# Side-chain replacements in a minibinder against a TtsA-like glycoside hydrolase

The target was a TtsA-like glycoside hydrolase family 108 domain-containing protein.

Target sequence: MDFDAAFVKLIGNEGGYVNNPADPGGETKYGISKRAYPAEDIKNLTLDRAKQIYLRDYWGAAGCDAVPDCIKFDLFDMAVNSGVKQAIKTLQKAVFADEDGILGKNTLMALNGSSADKLTARFNGARLEFMTNLTNWNSFSKGWARRIAKNLLGET

Starting binder sequence: MTMTPEEFRRRVIREFRRLQARGASNATAERVYRRLLRLARELSRTTTDPAERDYFDDMYDQLRLVIEAARRRGNRGFAEYARAFVEGLE

A model of the two together, with the target as the first chain:
Amino acid sequence: MDFDAAFVKLIGNEGGYVNNPADPGGETKYGISKRAYPAEDIKNLTLDRAKQIYLRDYWGAAGCDAVPDCIKFDLFDMAVNSGVKQAIKTLQKAVFADEDGILGKNTLMALNGSSADKLTARFNGARLEFMTNLTNWNSFSKGWARRIAKNLLGET
Amino acid sequence: MTMTPEEFRRRVIREFRRLQARGASNATAERVYRRLLRLARELSRTTTDPAERDYFDDMYDQLRLVIEAARRRGNRGFAEYARAFVEGLE
């Protein structure tokens, strides 16, 4: 799956413009929040601009081009929803690498040594464990659990 | 013509599943998705609900990105990008 495919898949999960006063991130469009991007005009954010942000700050920053094809989308999805460093740590946990949040040579060697089925299962298991420990789990658990389930059902 | 956002979403998914089940060509799949693109634009123009208009404008742009990405990759790409898009809608 390349970035173009990953982006169109992800955007279906993120929805359109929302301004929920209870959300500490503020207004959001295409999953891009005002808190994360205070200089962006969120209400008028175009899909083309959102795509540029996702490529630079998530797909690129998480090193999605360098990891095995079977985990590219799952890493990208977690980087967007939980942060790049946390997504890399979760990937490192899945392959028993040091969880320093840096996609380095040792992590890449461990990824390339893993079977696709084990890697995807372990990554999504570690991600679910991470999410169950979040303080806002009760508020968002159904949506997050469904997202992980969809990723696992889409893995072939 | 009127159609709710939820009805439109289900229509997009159903059209993909029909194309997949019959092993449709990329050219056939593109024609179907271009009809869905035009339908989203029509629904945006006719709705009086600003939230529905935003939804259909957004859907128009997402469908445009699917078609553009598929065309850049040639005829092998349409099924991959359409599947990715539909998986995101579910």

All structures and outcomes here were computed, not measured, with each effect judged by comparing predicted interfaces.

Trial 1. Replacing the binder's phenylalanine 8 to leucine and leucine 65 to phenylalanine was predicted to diminish binding. On helix 3, Leu65 had rested against the target's Phe7 and Leu47, and the larger ring also reached Asp4, Val8 and Lys51. However, binder Arg64 lost its salt bridge to target Asp48, and binder Val66 left target Val8. Position 8, in helix 1, made no steady target contact with either residue, so any effect there was probably on the binder's own fold. The starting design remained the baseline.

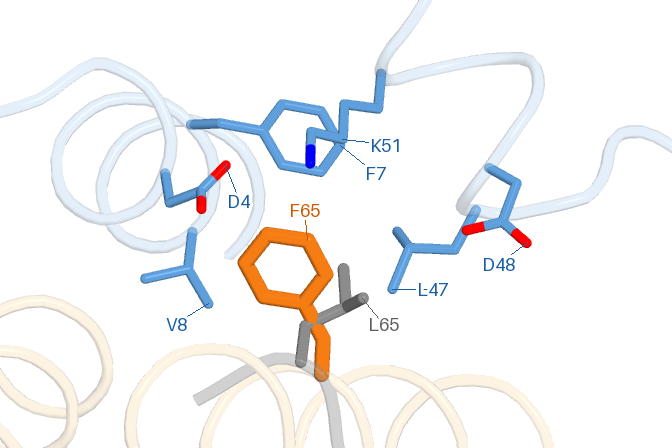
Leucine 65 to phenylalanine near target Phe7, Val8, Leu47 and Lys51, with the old side chain gray, the new one orange and target residues blue. Throughout, dashed lines are the polar contacts of just the one model drawn; the text counts only contacts that most of the models share.

Trial 2. With glutamine 62 to arginine and tyrosine 81 to phenylalanine, the modelled interaction stayed about the same. Arg62 kept the glutamine's packing on target Ile11 and Leu47 and added hydrogen bonds to the backbone of Ile11 and Glu14. On helix 4, Phe81 gave up the tyrosine's contact with target Asp2, hydrogen bond included, but gained Val8. Binder Asp58 and Arg72 also lost polar links, so gains and losses may have cancelled. Neither replacement was kept.

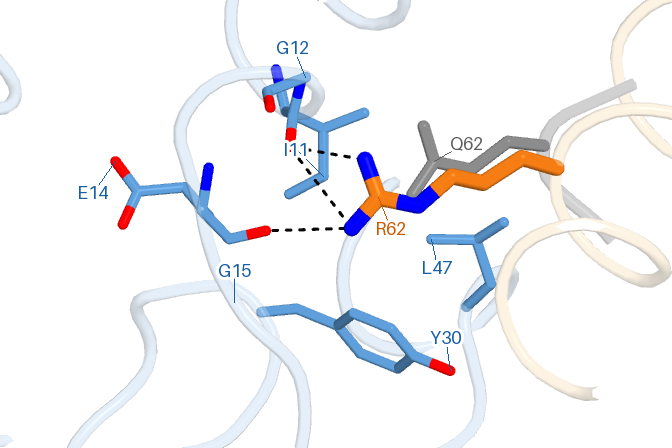
Glutamine 62 to arginine beside target Ile11, Glu14, Tyr30 and Leu47.

Trial 3. Aspartate 58 to methionine, with glycine 88 to aspartate, was strongly disfavored by the calculation. The binder could no longer be placed with confidence, leaving only the old contacts to interpret. Asp58 had hydrogen-bonded to target Tyr30, which a methionine side chain would do poorly. Gly88 had made a backbone hydrogen bond with target Asn13, a close approach that a charged side chain might obstruct.

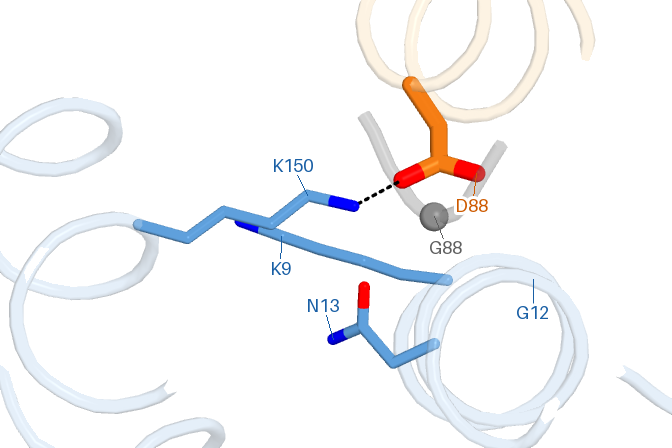
Glycine 88 to aspartate among target Lys9, Gly12, Asn13 and Lys150.

Trial 4. Glutamine 62 to lysine and leucine 65 to phenylalanine were together predicted to boost binding. Lys62 hydrogen-bonded to the backbone of target Ile11 and Glu14 and packed against Ile11 and Tyr30. Lysine suits such a site, laying its methylenes on nonpolar surface while offering its amino group to carbonyl oxygens. Phe65 retained the leucine's contacts with target Phe7 and Leu47 and added Asp48. On helix 4, Ala84 and Phe85 picked up target Lys9 and Val8, although binder Arg64 and Arg72 lost salt bridges. Neither replacement was tested alone, so the credit belonged to the pair, and this design became the baseline.

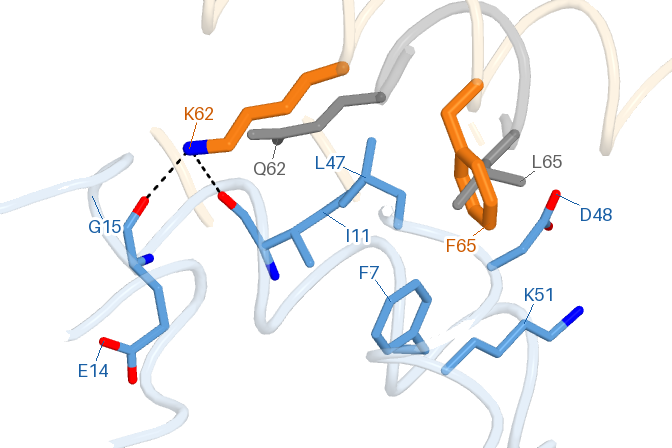
Leucine 65 to phenylalanine and glutamine 62 to lysine, with target Phe7, Ile11, Glu14, Leu47 and Asp48.

Trial 5. After phenylalanine 65 to arginine and tyrosine 81 to asparagine, the modelled interaction got much weaker, and no reliable binding position emerged. Both aromatic rings had been packing on the target, Phe65 on Phe7, Leu47 and Asp48, and Tyr81 on Asp4 and Ala5. Putting a charge against the first, largely hydrophobic patch while shrinking the cover over the second probably removed too much support.

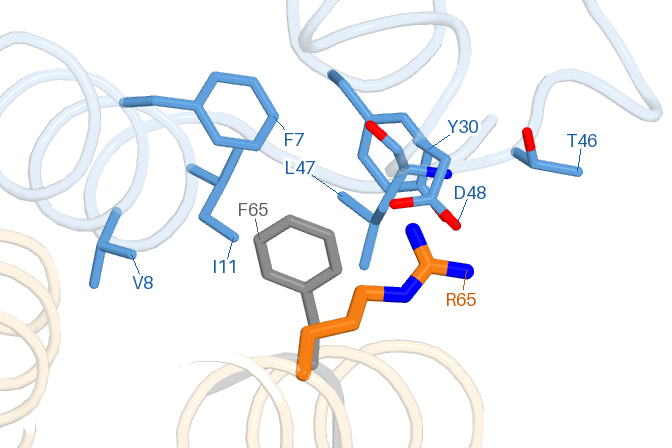
Phenylalanine 65 to arginine, laid onto the earlier design's pose near target Phe7, Ile11, Leu47 and Asp48.

Trial 6. The calculation disfavored phenylalanine 65 to glutamate combined with leucine 89 to isoleucine. Glu65 still touched target Phe7 and formed a salt bridge with Lys51, but it lost Leu47 and Asp48 and brought its negative charge near Asp4. Ile89 lay against target Gly12 just as the leucine had. The likelier cost was therefore at position 65, where an ion pair seemed a poor exchange for hydrophobic packing.

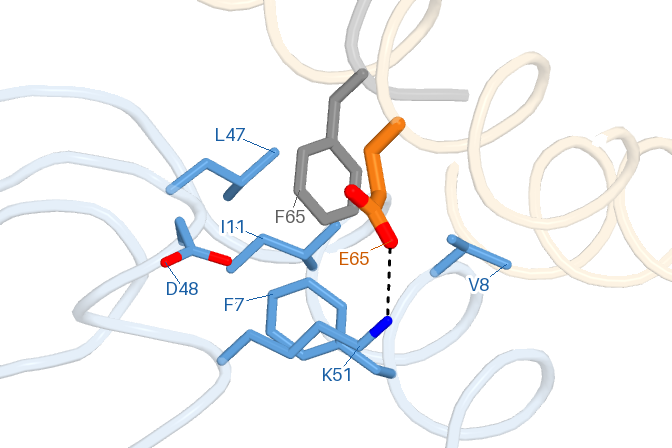
Phenylalanine 65 to glutamate near target Phe7, Leu47, Asp48 and Lys51.

Trial 7. Arginine 73 to valine and glutamate 80 to valine left predicted binding essentially unchanged. Val73, on helix 3, lost the arginine's salt bridge to target Asp4. Val80, on helix 4, removed a negative charge from beside target Asp2 but only grazed Ala5, where the glutamate had packed. Either the lost attraction and relieved repulsion balanced, or neither mattered much. The baseline was retained.

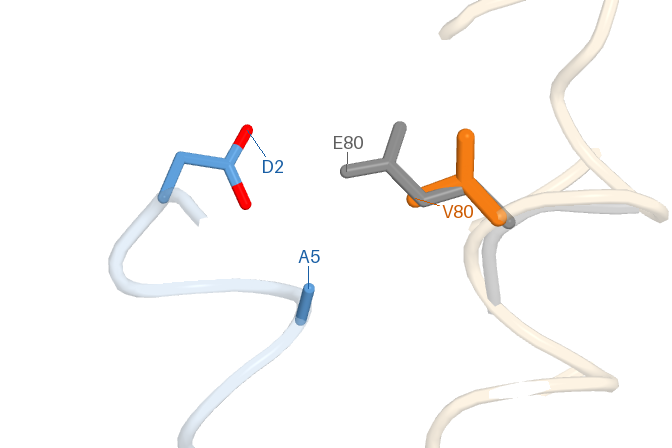
Glutamate 80 to valine next to target Asp2 and Ala5.

Trial 8. Phenylalanine 65 to tyrosine, paired with glutamate 80 to arginine, weakened the modelled interaction. Arg80 turned the repulsion with target Asp2 into a salt bridge, but lost the packing on Ala5, and binder Ala84 came off target Lys9. Tyr65 held on to target Phe7 and Leu47 but not Asp48, and its hydroxyl found no hydrogen-bond partner on the target. Better charge matching apparently could not offset the poorer fit.

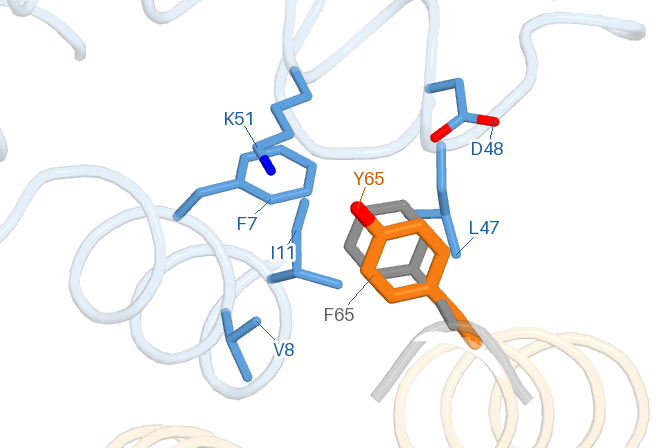
Phenylalanine 65 to tyrosine with target Phe7, Leu47, Asp48 and Lys51.

Trial 9. Arginine 17 to phenylalanine and glycine 88 to aspartate were predicted to diminish binding sharply. The model found no dependable pose. Arg17, in helix 1, had made no steady target contact, whereas the Gly88 backbone had hydrogen-bonded to target Lys150. Since Asp88 had also accompanied the lost pose in trial 3, it was the stronger suspect, although a disturbance of helix 1 could not be excluded.

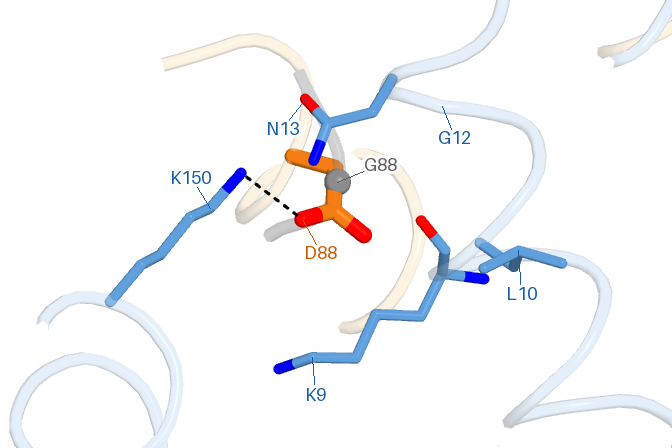
Glycine 88 to aspartate near target Lys9, Leu10, Gly12, Asn13 and Lys150.

Trial 10. The modelled interaction became far weaker with arginine 76 to histidine and phenylalanine 85 to glycine. Loop position 76 had no lasting target contact before or after. Phe85 had covered target Val8 and Gly12, and glycine barely reached Val8. A glycine in a target helix leaves a flat spot that a large ring can cover, so removing the ring probably opened a gap, besides making the binder's helix 4 less stable.

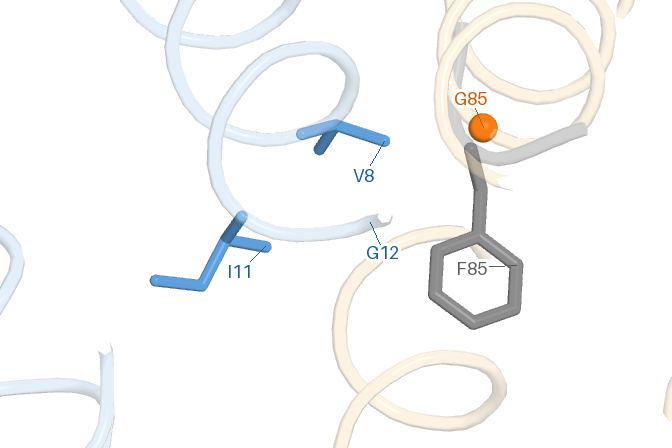
Phenylalanine 85 to glycine facing target Val8, Ile11 and Gly12.

Trial 11. Aspartate 61 to phenylalanine together with glutamate 87 to histidine was heavily disfavored by the calculation. Asp61 had only brushed target Tyr30 and Leu47, and the new ring managed just a light touch on Leu47. His87 stayed against target Lys9 but lost the backbone hydrogen bond to Lys150, and it lacked the glutamate's negative charge in this lysine-rich neighborhood. These modest contact changes did not fully explain so large a drop.

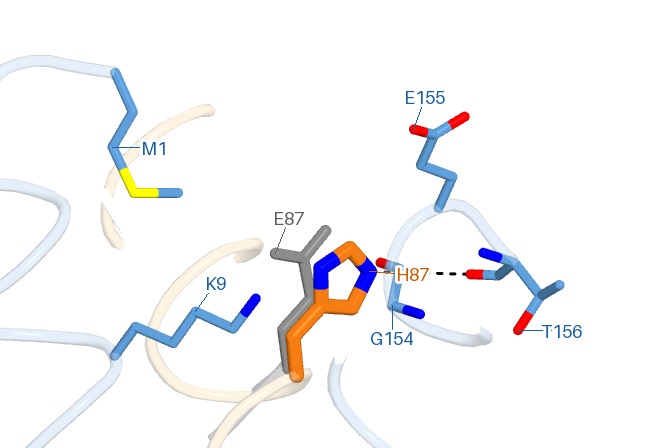
Glutamate 87 to histidine near target Met1, Lys9 and Glu155.

Trial 12. Aspartate 58 to glutamine and glutamate 90 to glutamine brought a large fall in predicted binding. Gln58 kept the packing on target Gly16, hydrogen-bonded to its backbone and reached Tyr30. Gln90, at the binder's C terminus, made a backbone hydrogen bond with target Lys150, which the glutamate had scarcely touched. Binder Phe65 shifted from target Asp48 toward Val8 and Lys51. The contacts did not account for the result, though removing both negative charges may have mattered.

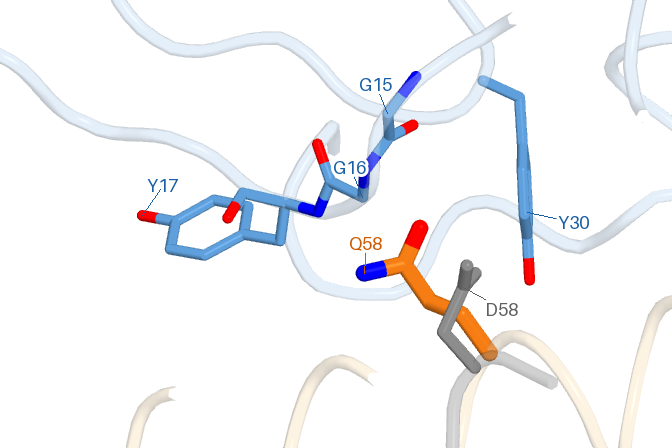
Aspartate 58 to glutamine beside target Gly15, Gly16, Tyr17 and Tyr30.

Trial 13. Binding was predicted to diminish with arginine 76 to tyrosine and tyrosine 81 to asparagine. Position 76 again stayed clear of the target. Asn81 lost the ring's packing on target Asp4 and Ala5 and made only glancing contact with Val8. As in trial 5, a short polar side chain appeared unable to cover this stretch of the target's first helix.

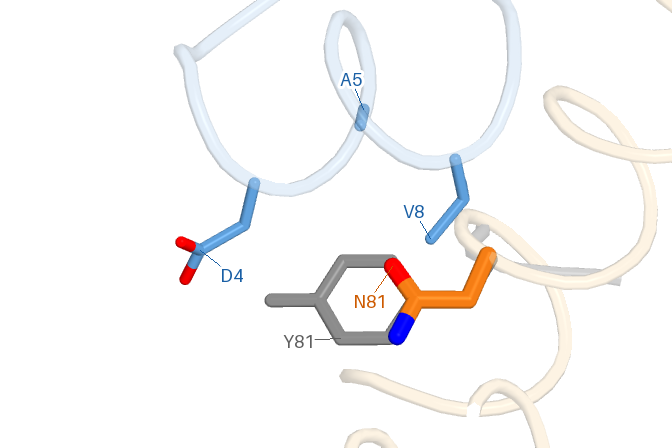
Tyrosine 81 to asparagine opposite target Asp4, Ala5 and Val8.

Trial 14. The calculation went strongly against phenylalanine 65 to asparagine with arginine 73 to asparagine, and gave no trustworthy pose. The pair removed both the ring on target Phe7 and Leu47 and the salt bridge to target Asp4. That salt bridge had been lost without net cost in trial 7, which pointed to the small polar amide at position 65 as the main problem.

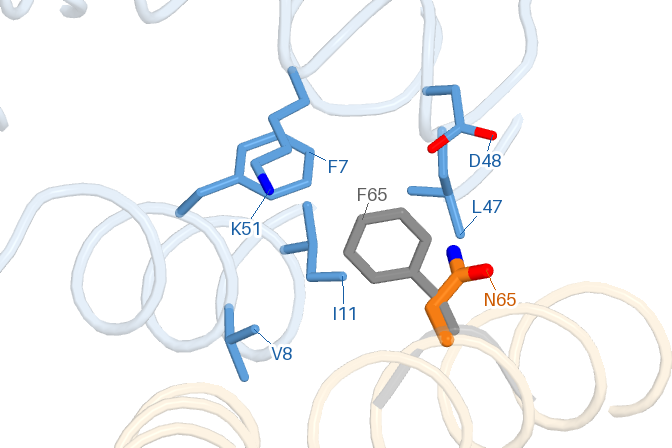
Phenylalanine 65 to asparagine, laid onto the earlier design's pose near target Phe7, Ile11 and Leu47.

Trial 15. With phenylalanine 65 to threonine and arginine 73 to asparagine, the modelled interaction got weaker. Thr65 packed on target Phe7 and Ile11 but no longer reached Leu47 or Asp48, while Asn73 hydrogen-bonded to target Asp4 in place of the salt bridge. This design differed from the previous one only at position 65, so threonine was less damaging there than asparagine, perhaps because its methyl group preserved some nonpolar contact.

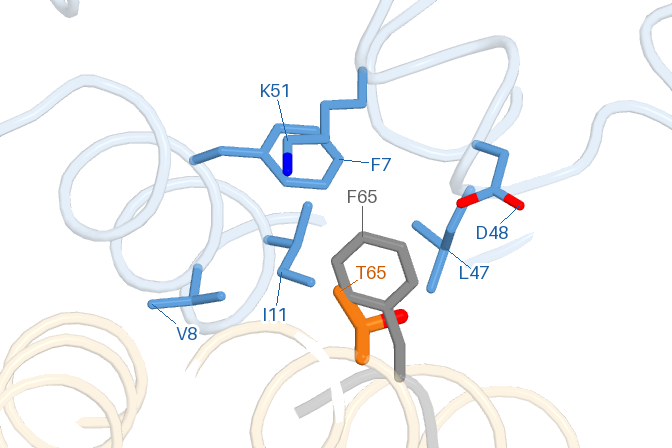
Phenylalanine 65 to threonine with target Phe7, Val8, Ile11 and Leu47.

Trial 16. Aspartate 58 to asparagine plus leucine 89 to serine was predicted to diminish binding greatly. Asn58 packed on target Gly16 as before, but Ser89 lost the leucine's contact with target Gly12. Binder Tyr81 moved from target Asp4 and Ala5 to Ile11 and Gly12, and binder Lys62 lost its packing on Ile11. This suggested that helix 4 had slipped without its terminal hydrophobic anchor, though the missing charge at position 58 might also have contributed.

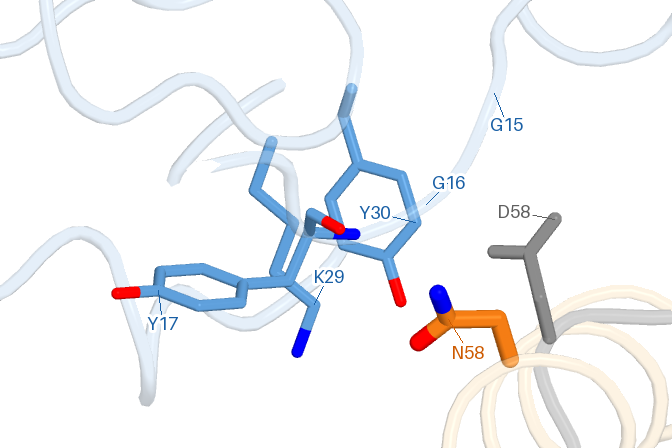
Aspartate 58 to asparagine near target Gly16, Tyr17, Lys29 and Tyr30.

Trial 17. Alanine 69 to leucine and tyrosine 81 to phenylalanine made the modelled interaction stronger. In the baseline, Ala69 on helix 3 had made no steady target contact, and the longer leucine reached across to pack on target Asp4. Phe81 kept target Asp4 and Ala5 and added Val8. The tyrosine hydroxyl had no hydrogen bond to the target in this baseline, so dropping it probably cost little. The two replacements apparently tightened the packing around the same helix and were carried forward together as the new baseline.

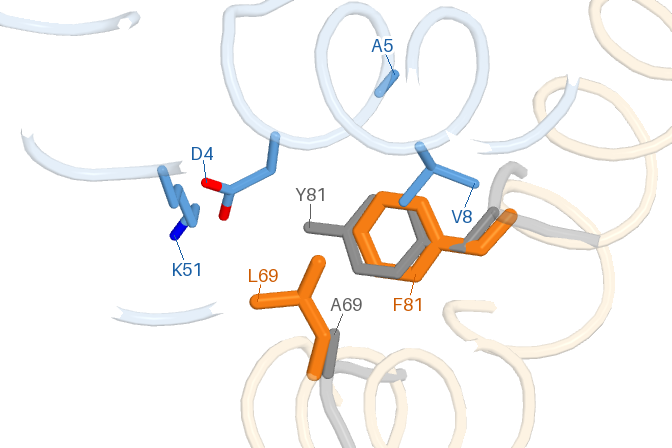
Tyrosine 81 to phenylalanine and alanine 69 to leucine around target Asp4, Ala5, Val8 and Lys51.

Trial 18. Phenylalanine 65 to leucine with glutamate 87 to tyrosine was disfavored by the calculation. Leu65 kept target Phe7 and Leu47 but lost Asp48. Tyr87 escaped the glutamate's repulsion with target Glu155, packed on the target's Lys9, Phe73, Lys150 and Gly154, and formed hydrogen bonds with Lys150 and Asn151. However, the salt bridge to target Lys9 disappeared, as did that between binder Arg73 and target Asp4, and binder Phe85 left target Ile11. New contacts at the edge seemingly did not repay these losses.

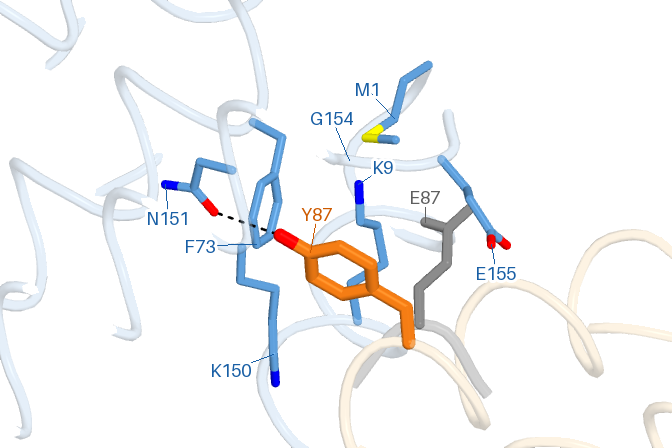
Glutamate 87 to tyrosine among target Lys9, Phe73, Lys150, Asn151 and Glu155.

The best design was that of trial 17, carrying Lys62, Phe65, Leu69 and Phe81. It had a confidently modelled interface and was predicted to bind far better than the starting design.

Final binder sequence: MTMTPEEFRRRVIREFRRLQARGASNATAERVYRRLLRLARELSRTTTDPAERDYFDDMYDKLRFVIELARRRGNRGFAEFARAFVEGLE

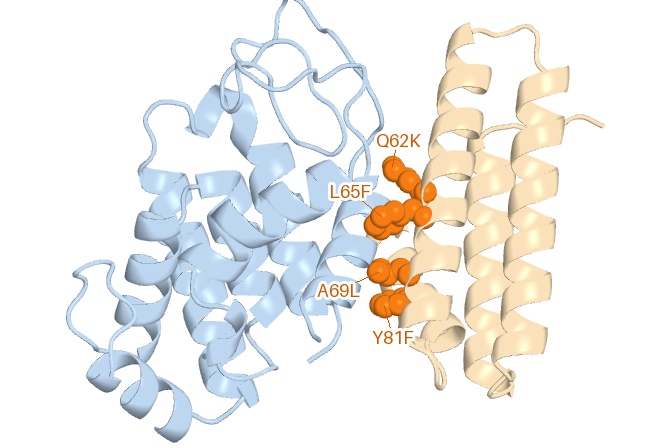
The whole final complex, with the target pale blue, the binder pale orange and side chains that differ from the start as orange spheres.

Overall, the predictions favored close hydrophobic packing of binder helices 3 and 4 on the target's first helix, from Asp4 to Gly12, and on nearby Leu47. The preferred binder residues were phenylalanine at 65 against target Phe7 and Leu47, leucine at 69 against Asp4, and phenylalanines at 81 and 85 over Ala5, Val8 and Gly12, with leucine at 89 also covering Gly12. Around this core, the favored design had Lys62 reaching the target backbone at Ile11 and Glu14, Glu87 paired with target Lys9, and a small glycine at 88.

Since every replacement came with a partner, most single-position preferences remained inferences. With that caveat, the predictions argued against polar or charged residues at binder position 65, small ones at 81, 85 and 89, aspartate at 88, and giving up the acidic side chains at 58 and 87. A new salt bridge or hydrogen bond at the rim did not rescue designs whose central packing had loosened.